# Shaping a minibinder against a Rubellimicrobium glyoxalase-related protein

The target is a glyoxalase-related protein domain-containing protein from Rubellimicrobium.

Target sequence: MIRLTDVGTTMTSHETARSREVLKTEARIWREQCQARGEPVTHGAALEAVARRHGFRDWNAACGLLPERDPAPLASGERVAGTYLGHPFEGVLVAATPLGAGQSRVTVLFDAPVNVTAGSPYAHLRQRVTATLDEDGTSPARTGNGEPHMRLRRA

Starting binder: MFEEFLREALRFKSPEVPHIFAYMENLIGMVELGEAEKDIEKEYEQGLKVIAHVKDEDERERLFKLLEEFYEDILEAYKRANQ

Predicted structure:
Amino acid sequence: MIRLTDVGTTMTSHETARSREVLKTEARIWREQCQARGEPVTHGAALEAVARRHGFRDWNAACGLLPERDPAPLASGERVAGTYLGHPFEGVLVAATPLGAGQSRVTVLFDAPVNVTAGSPYAHLRQRVTATLDEDGTSPARTGNGEPHMRLRRA
Amino acid sequence: MFEEFLREALRFKSPEVPHIFAYMENLIGMVELGEAEKDIEKEYEQGLKVIAHVKDEDERERLFKLLEEFYEDILEAYKRANQ
């Protein structure tokens, strides 16, 4: 999560840093601000300063732990797979609507109807479903067994 | 409304309850995507059919009431957005 409490100040550890691209952008902006104040810094010094600001020992450590770019968000039309009410599925993402606080509401169209009551006296087929997911693709809502209502990943 | 249902749902023990919650979530998604009112109504009717399988009579009656109240609120929001 990158939601910082202080705009324009460094308050994060490396757990909140998302990617090398984000840190490089921060370093460039910081360097521009320093140059505007008459306090020029080198590109390398800016990278080291930003890495330490985010809790890394140095820039090489940040590079070893961070991806180059933020992971791409899920997009409509993308192939997805997971479980729904404890039952496996494969399908396509119809829509994803951000809800804030790292959550999204997603609608998935399964490739084939899934019987979500397998093992009960009646069949209940679902093919198009909506669920709320956190950042790791898991519903906060749980069944009586403690299973999330949906787990979702790229397929 | 939906948060109220979540608090009430924790008091139910019937195995159908997670499916009923799933129908409510589906209704929210269908309204957000502007799906046809006839399809939204069909989804609601399927939720009622799931509630009809609940064996505990007191829980079944409470679940019908909760889903009907939820649907009325959702449908009101849908009609306002699509006037």

Every structure and every judgment about binding here comes from computation, not from experiment.

## Helix 2 and the target's strands and loops

The first mutant combines Glu32→Arg and Leu33→Ile, and the predicted effect is strongly negative. In the starting binder, Glu32 forms a salt bridge with target Arg105, and Leu33 rests against target Ala95 and Thr107. The mutant cannot be placed reliably on the target. Repulsion between the arginines is a plausible cause, though the isoleucine may contribute.

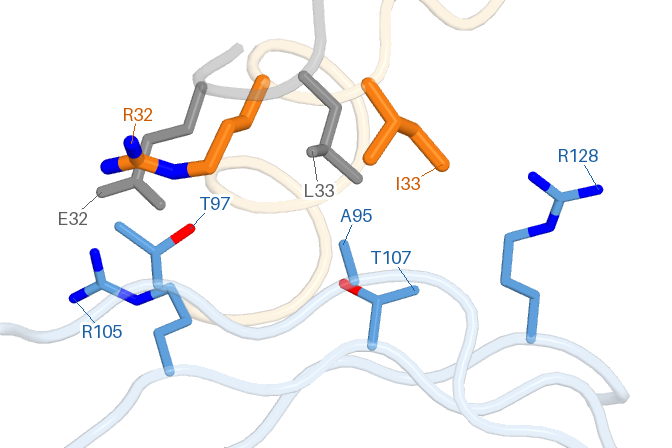
Glu32→Arg and Leu33→Ile near target Ala95, Arg105 and Thr107, with old side chains gray, new ones orange and target residues blue. Each close-up shows one of several predicted models, with close polar atoms joined by dashes; the text counts only contacts that most of the models share.

Ile28→Phe has a negative predicted effect. Both side chains lie against target Arg105, but with phenylalanine the binder shifts and its Tyr23 stops resting on target His124. The ring may be too bulky for the original fit.

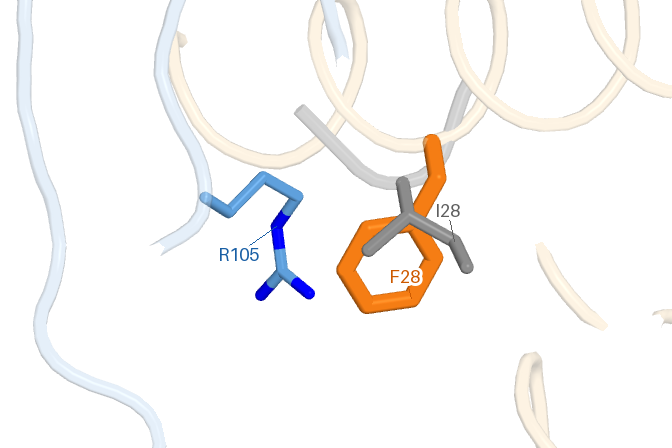
Ile28→Phe beside target Arg105.

For Phe21→His with Asp39→Ala, the predicted effect is strongly positive. Binder His21 keeps the ring contact with target His149 and adds a hydrogen bond that phenylalanine cannot make. Position 39 makes no lasting contact either way, so the histidine is the likelier source of the gain, although it is not tested alone. This mutant becomes the working design.

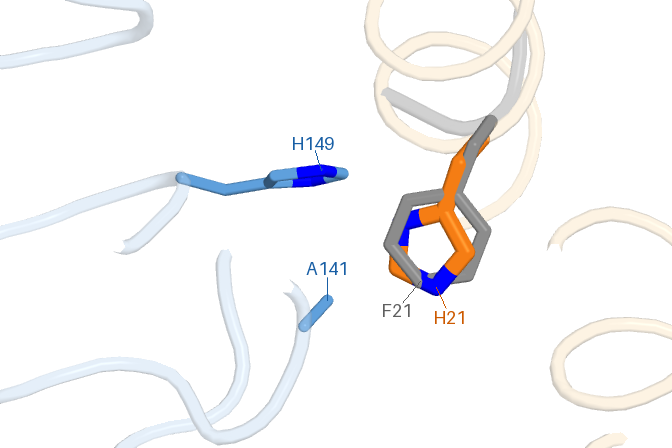
Phe21→His near target Ala141 and His149.

Tyr23→His is positive in its predicted effect and is carried forward. Like tyrosine, histidine hydrogen-bonds to target His124 and leans on target Arg126. Binder Asn26 gains a hydrogen bond to the backbone of target Arg128, and binder Leu33 regains a contact with target Ala95 that the previous step lost. The smaller ring may let the helix settle better.

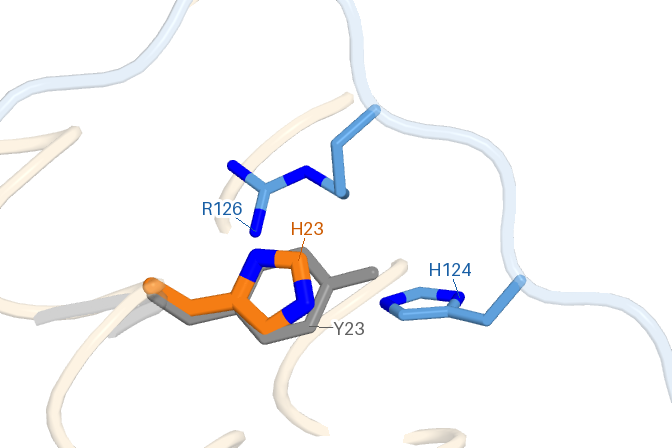
Tyr23→His with target His124 and Arg126.

Glu32→Phe and Leu33→Phe together have a large negative predicted effect. Binder Phe33 extends the leucine's contacts to target Val94, but Phe32 gives up the bridge to target Arg105 and only grazes target Thr97. Binder Asn26 also loses target Arg128 and Val129. New contacts elsewhere, including a bridge from binder Glu3 to Arg105, apparently do not compensate.

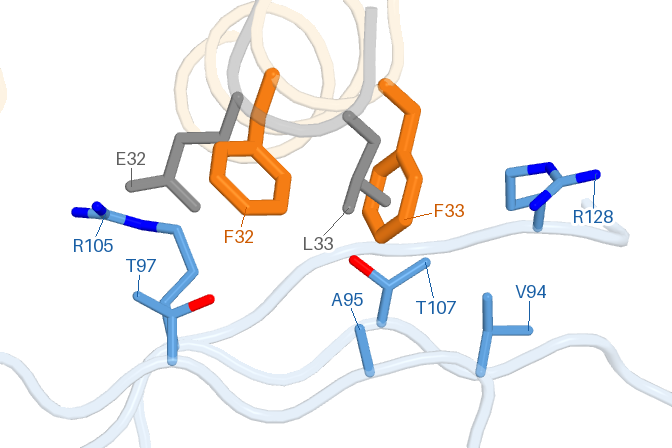
Glu32→Phe and Leu33→Phe near target Val94, Ala95, Thr97, Arg105 and Thr107.

## The Leu85 loop and nearby contacts

With His19→Asn and Leu33→Ile, the prediction is strongly negative. Binder His19 lies against the hydrophobic Leu85 and Val116 of the target, whereas asparagine hydrogen-bonds to target Arg126 instead. Binder Ile33 trades target Ala95 and Thr107 for Arg128. Either loss of nonpolar contact could be responsible.

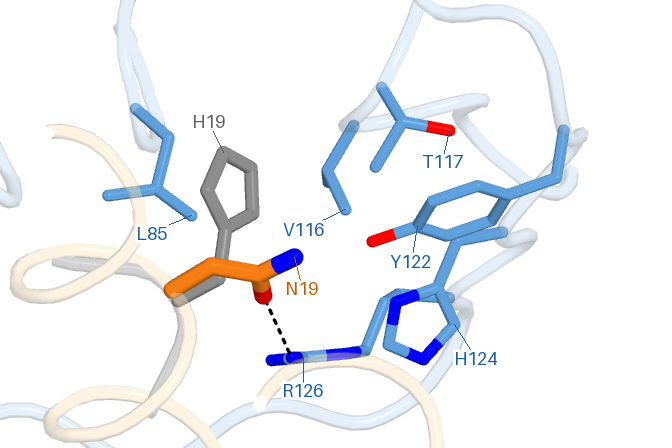
His19→Asn near target Leu85, Val116 and Arg126.

Leu10→Ile plus Glu32→Asp gives a negative predicted effect. Binder position 10, in helix 1, loses its contact with target Ala141. Aspartate keeps the charge at position 32 but is one carbon shorter, and it scarcely reaches target Arg105. The two costs cannot be separated here.

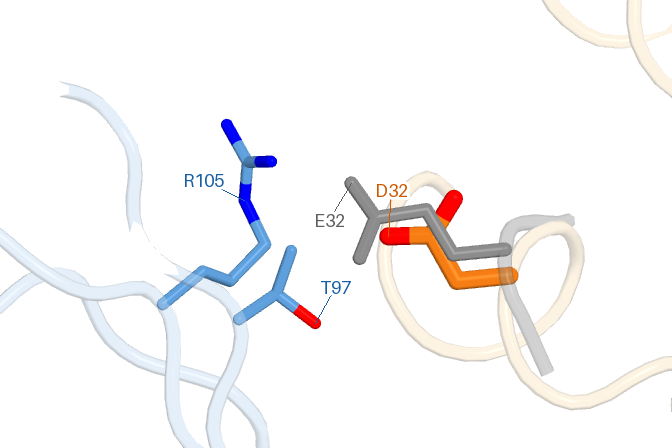
Glu32→Asp near target Thr97 and Arg105.

The predicted effect of Leu10→Gln with Ala22→Trp is strongly negative. Binder Gln10 only brushes target Ala141. Where alanine makes light contact, binder Trp22 hydrogen-bonds to target Tyr84 and presses against target Leu85, Val116, Arg126 and Val129. Binder His19, however, loses Leu85 and Val116, which suggests that the indole displaces a useful neighbor.

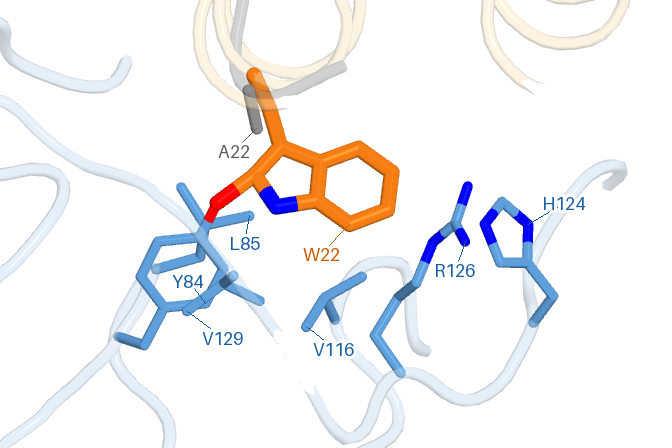
Ala22→Trp among target Tyr84, Leu85, Val116, Arg126 and Val129.

## The Arg128–Thr132 strand and its surroundings

His19→Thr, Glu25→Asn, Ile28→Ala and Glu35→Leu jointly have a strongly negative predicted effect. In the working design, Glu25 hydrogen-bonds to target Thr132, including its backbone, and Glu35 forms a salt bridge with target Arg128. These are replaced along with the His19 and Ile28 contacts, and no dependable binding position emerges, so no single mutation can be blamed.

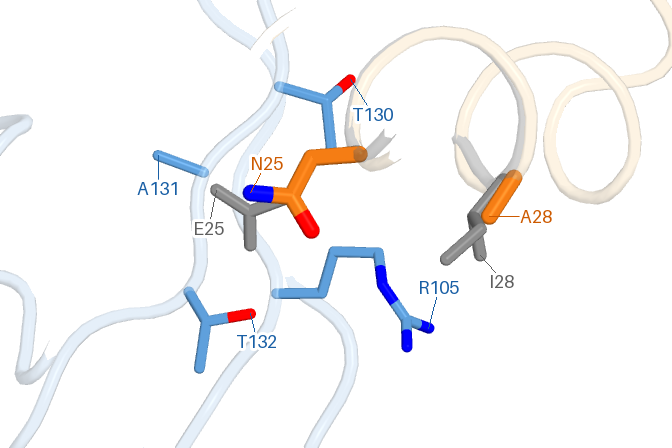
Glu25→Asn and Ile28→Ala laid onto the earlier design's pose, near target Arg105, Ala131 and Thr132.

Combining Leu10→Val, Ile28→Gln, Glu32→Lys and Glu35→Asp gives a strongly negative prediction. Binder positions 10, 32 and 35 let go of target Ala141, Arg105 and Arg128, respectively, and Gln28 only skims Arg105. Lysine, like the earlier arginine, puts a positive charge where the target probably prefers a negative one.

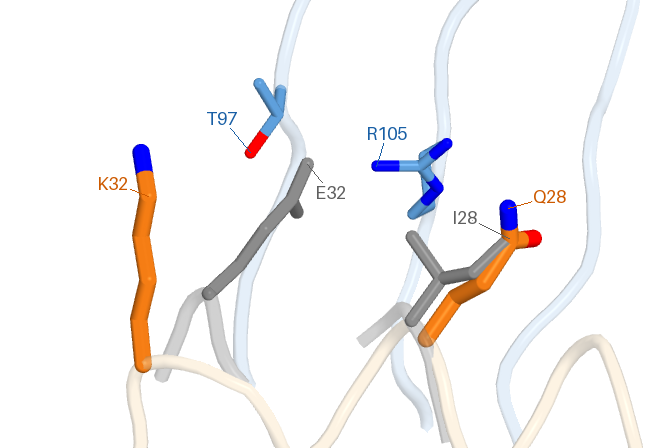
Ile28→Gln and Glu32→Lys near target Thr97 and Arg105.

For Glu25→Ala with Glu35→Val, the predicted effect is large and negative. Neither new side chain can supply the hydrogen bonds to target Thr132 or the bridge to target Arg128, and the binder's placement becomes uncertain. At least one of these carboxylates probably anchors it.

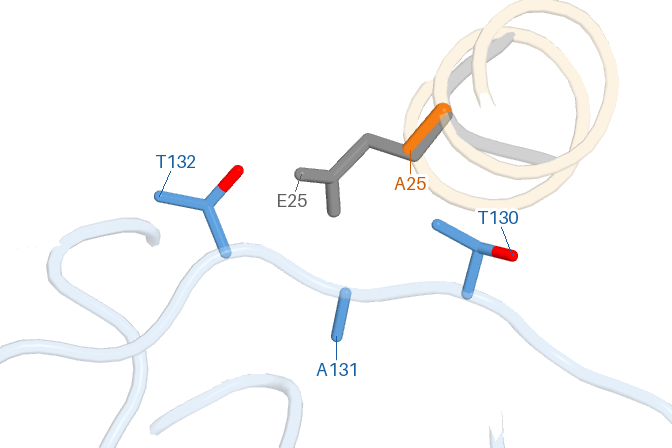
Glu25→Ala laid onto the earlier design's pose, near target Thr130, Ala131 and Thr132.

Asn26→Asp with Glu35→Asp has a positive predicted effect and becomes the working design. Binder Asp26 keeps the hydrogen bond to the backbone of target Thr130 and exchanges contacts with target Arg128 and Val129 for a salt bridge with target Arg126. In this setting, binder Asp35 preserves the bridge to Arg128. The added charge at position 26 is the likelier benefit.

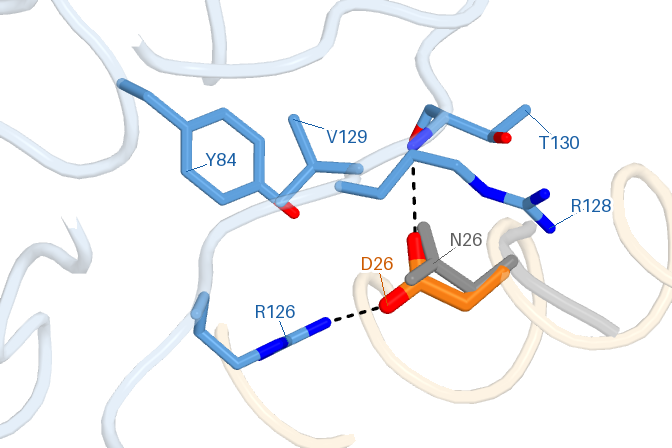
Asn26→Asp near target Arg126, Arg128, Val129 and Thr130.

## The Tyr84 and Arg126 region

Ala22→Gly and Glu37→Leu produce a strongly negative predicted effect, with no trustworthy model of the complex. Binder Ala22 only lightly meets target Tyr84, Leu85 and Arg126, and binder Glu37 has no regular partner on the target. The contacts do not explain this result.

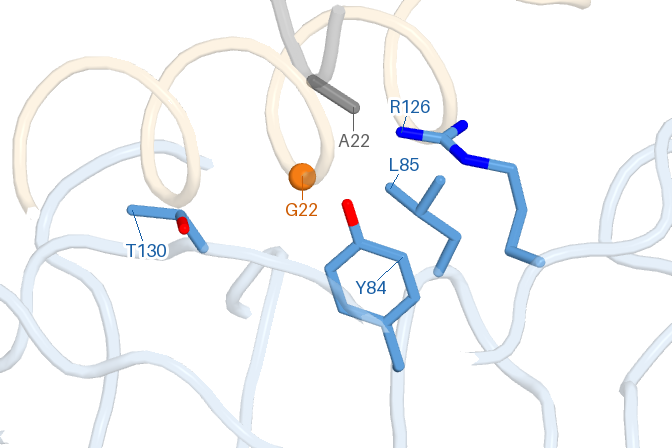
Ala22→Gly laid onto the earlier design's pose, near target Tyr84, Leu85 and Arg126.

For Ala22→Leu with Ile28→Val, the predicted effect is strongly negative, and the binder again finds no clear position. Leucine may crowd the space by target Tyr84, as tryptophan appears to, while valine offers less surface to target Arg105.

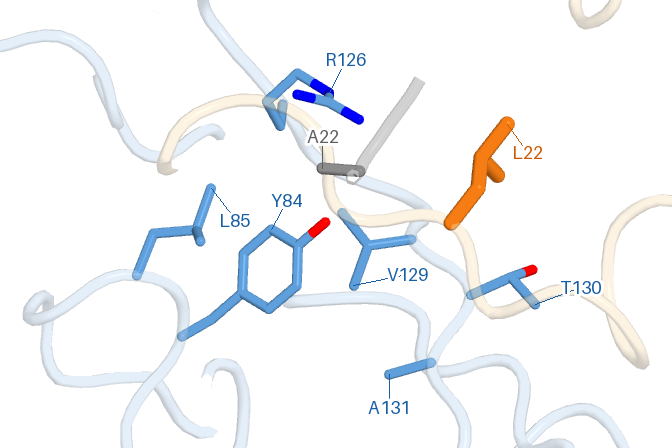
Ala22→Leu laid onto the earlier design's pose, near target Tyr84, Leu85, Arg126 and Val129.

Asp26→Asn paired with Leu33→Glu is strongly negative in the prediction. Binder Asn26 retains the hydrogen bond to target Thr130 but loses the bridge to target Arg126. Binder Glu33 leaves target Thr107 and only brushes its surroundings. Since earlier working designs tolerate Asn26, a charge in place of the leucine probably adds to the cost.

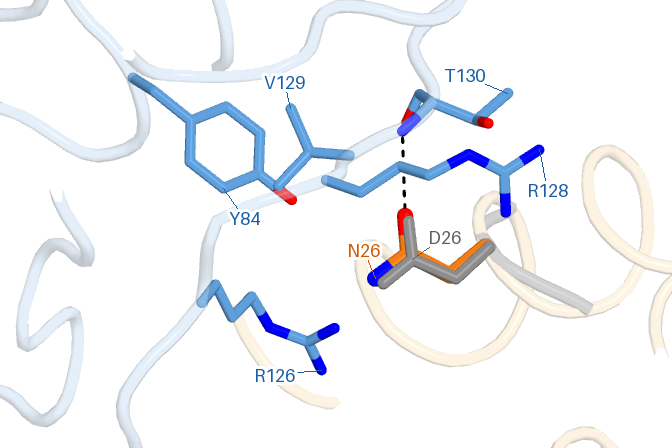
Asp26→Asn near target Arg126 and Thr130.

## Around His149

Glu3→Asp, Pro18→Ala, Ala22→Gly and Asp73→His together have a positive predicted effect, and all are carried forward. Binder positions 3 and 73 have no lasting target contact. Binder Ala18 keeps target His149 but loses target Thr143, while Gly22 makes only light contact. Binder Glu25 gains target Thr130 and binder Leu33 regains target Ala95, perhaps because the helix sits closer, though no mutation can be singled out. Glycine is evidently acceptable here, which casts suspicion on Glu37→Leu in the earlier pair.

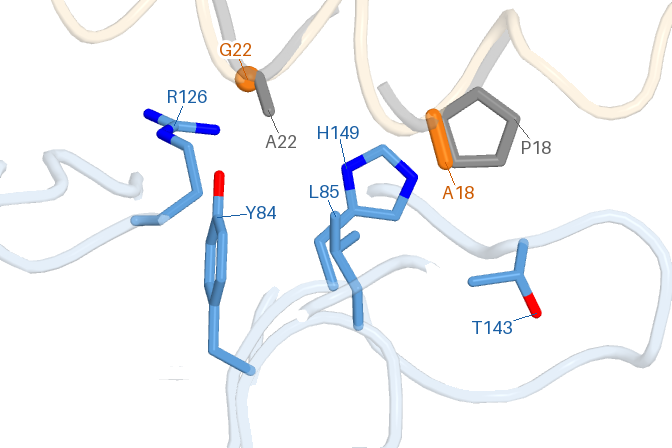
Pro18→Ala and Ala22→Gly near target Tyr84, Arg126, Thr143 and His149.

Ala18→Asn with Glu32→Asp has an essentially neutral predicted effect, and the working design stays as it is. Binder Asn18 adds a hydrogen bond to target His149 and contact with target Thr143, while binder Asp32 loses the bridge to target Arg105. Gain and loss may cancel.

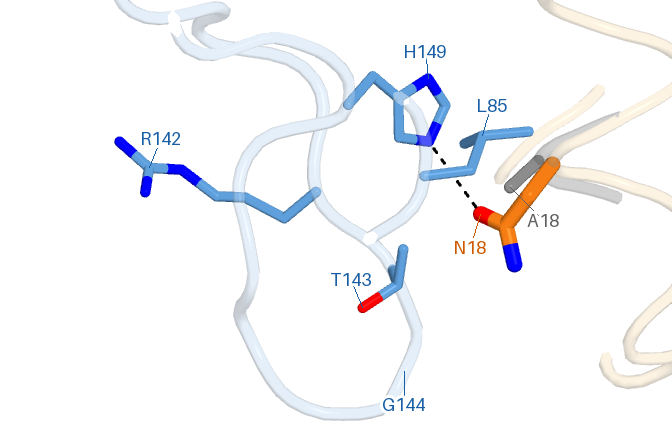
Ala18→Asn near target Thr143 and His149.

## What the target favors

The best design overall carries Glu3→Asp, Pro18→Ala, Phe21→His, Ala22→Gly, Tyr23→His, Asn26→Asp, Glu35→Asp, Asp39→Ala and Asp73→His. Its interface is modelled with confidence, and its predicted binding is far better than that of the starting binder.

Final binder: MFDEFLREALRFKSPEVAHIHGHMEDLIGMVELGDAEKAIEKEYEQGLKVIAHVKDEDERERLFKLLEEFYEHILEAYKRANQ

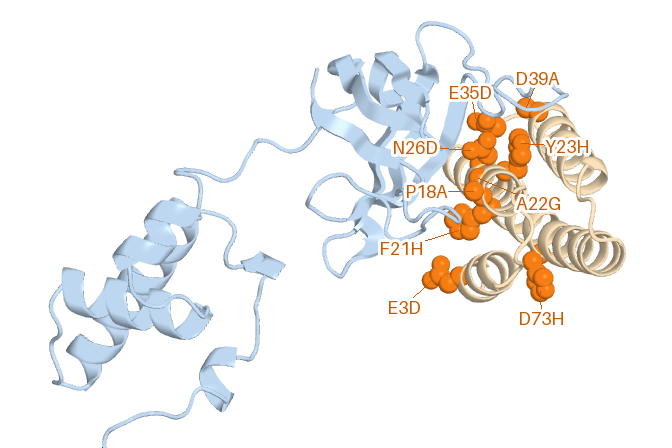
The whole final complex, with the target pale blue, the binder pale orange and side chains that differ from the start as orange spheres.

The predictions favor an interface carried mainly by helix 2, with acidic side chains facing the target's arginines. Binder Asp26 and Glu43 pair with Arg126, Asp35 with Arg128, and Glu32 with Arg105, where glutamate's length seems to matter. Binder Glu25 supplies hydrogen bonds to target Thr132.

They also favor binder histidines at 19, against target Leu85 and Val116, and at 21 and 23, hydrogen-bonded to target His149 and His124. Moderate aliphatic side chains appear to suit the remaining patches: binder Leu10 on target Ala141, Ile28 on Arg105, and Leu33 on Ala95 and Thr107.

The predictions argue for keeping binder position 22 small and for avoiding a phenylalanine at 28, a positive charge at 32, replacement of Leu33, and joint loss of the acids at 25 and 35. Except for the phenylalanine, these cautions rest on combined mutations, so they are inferences about each position.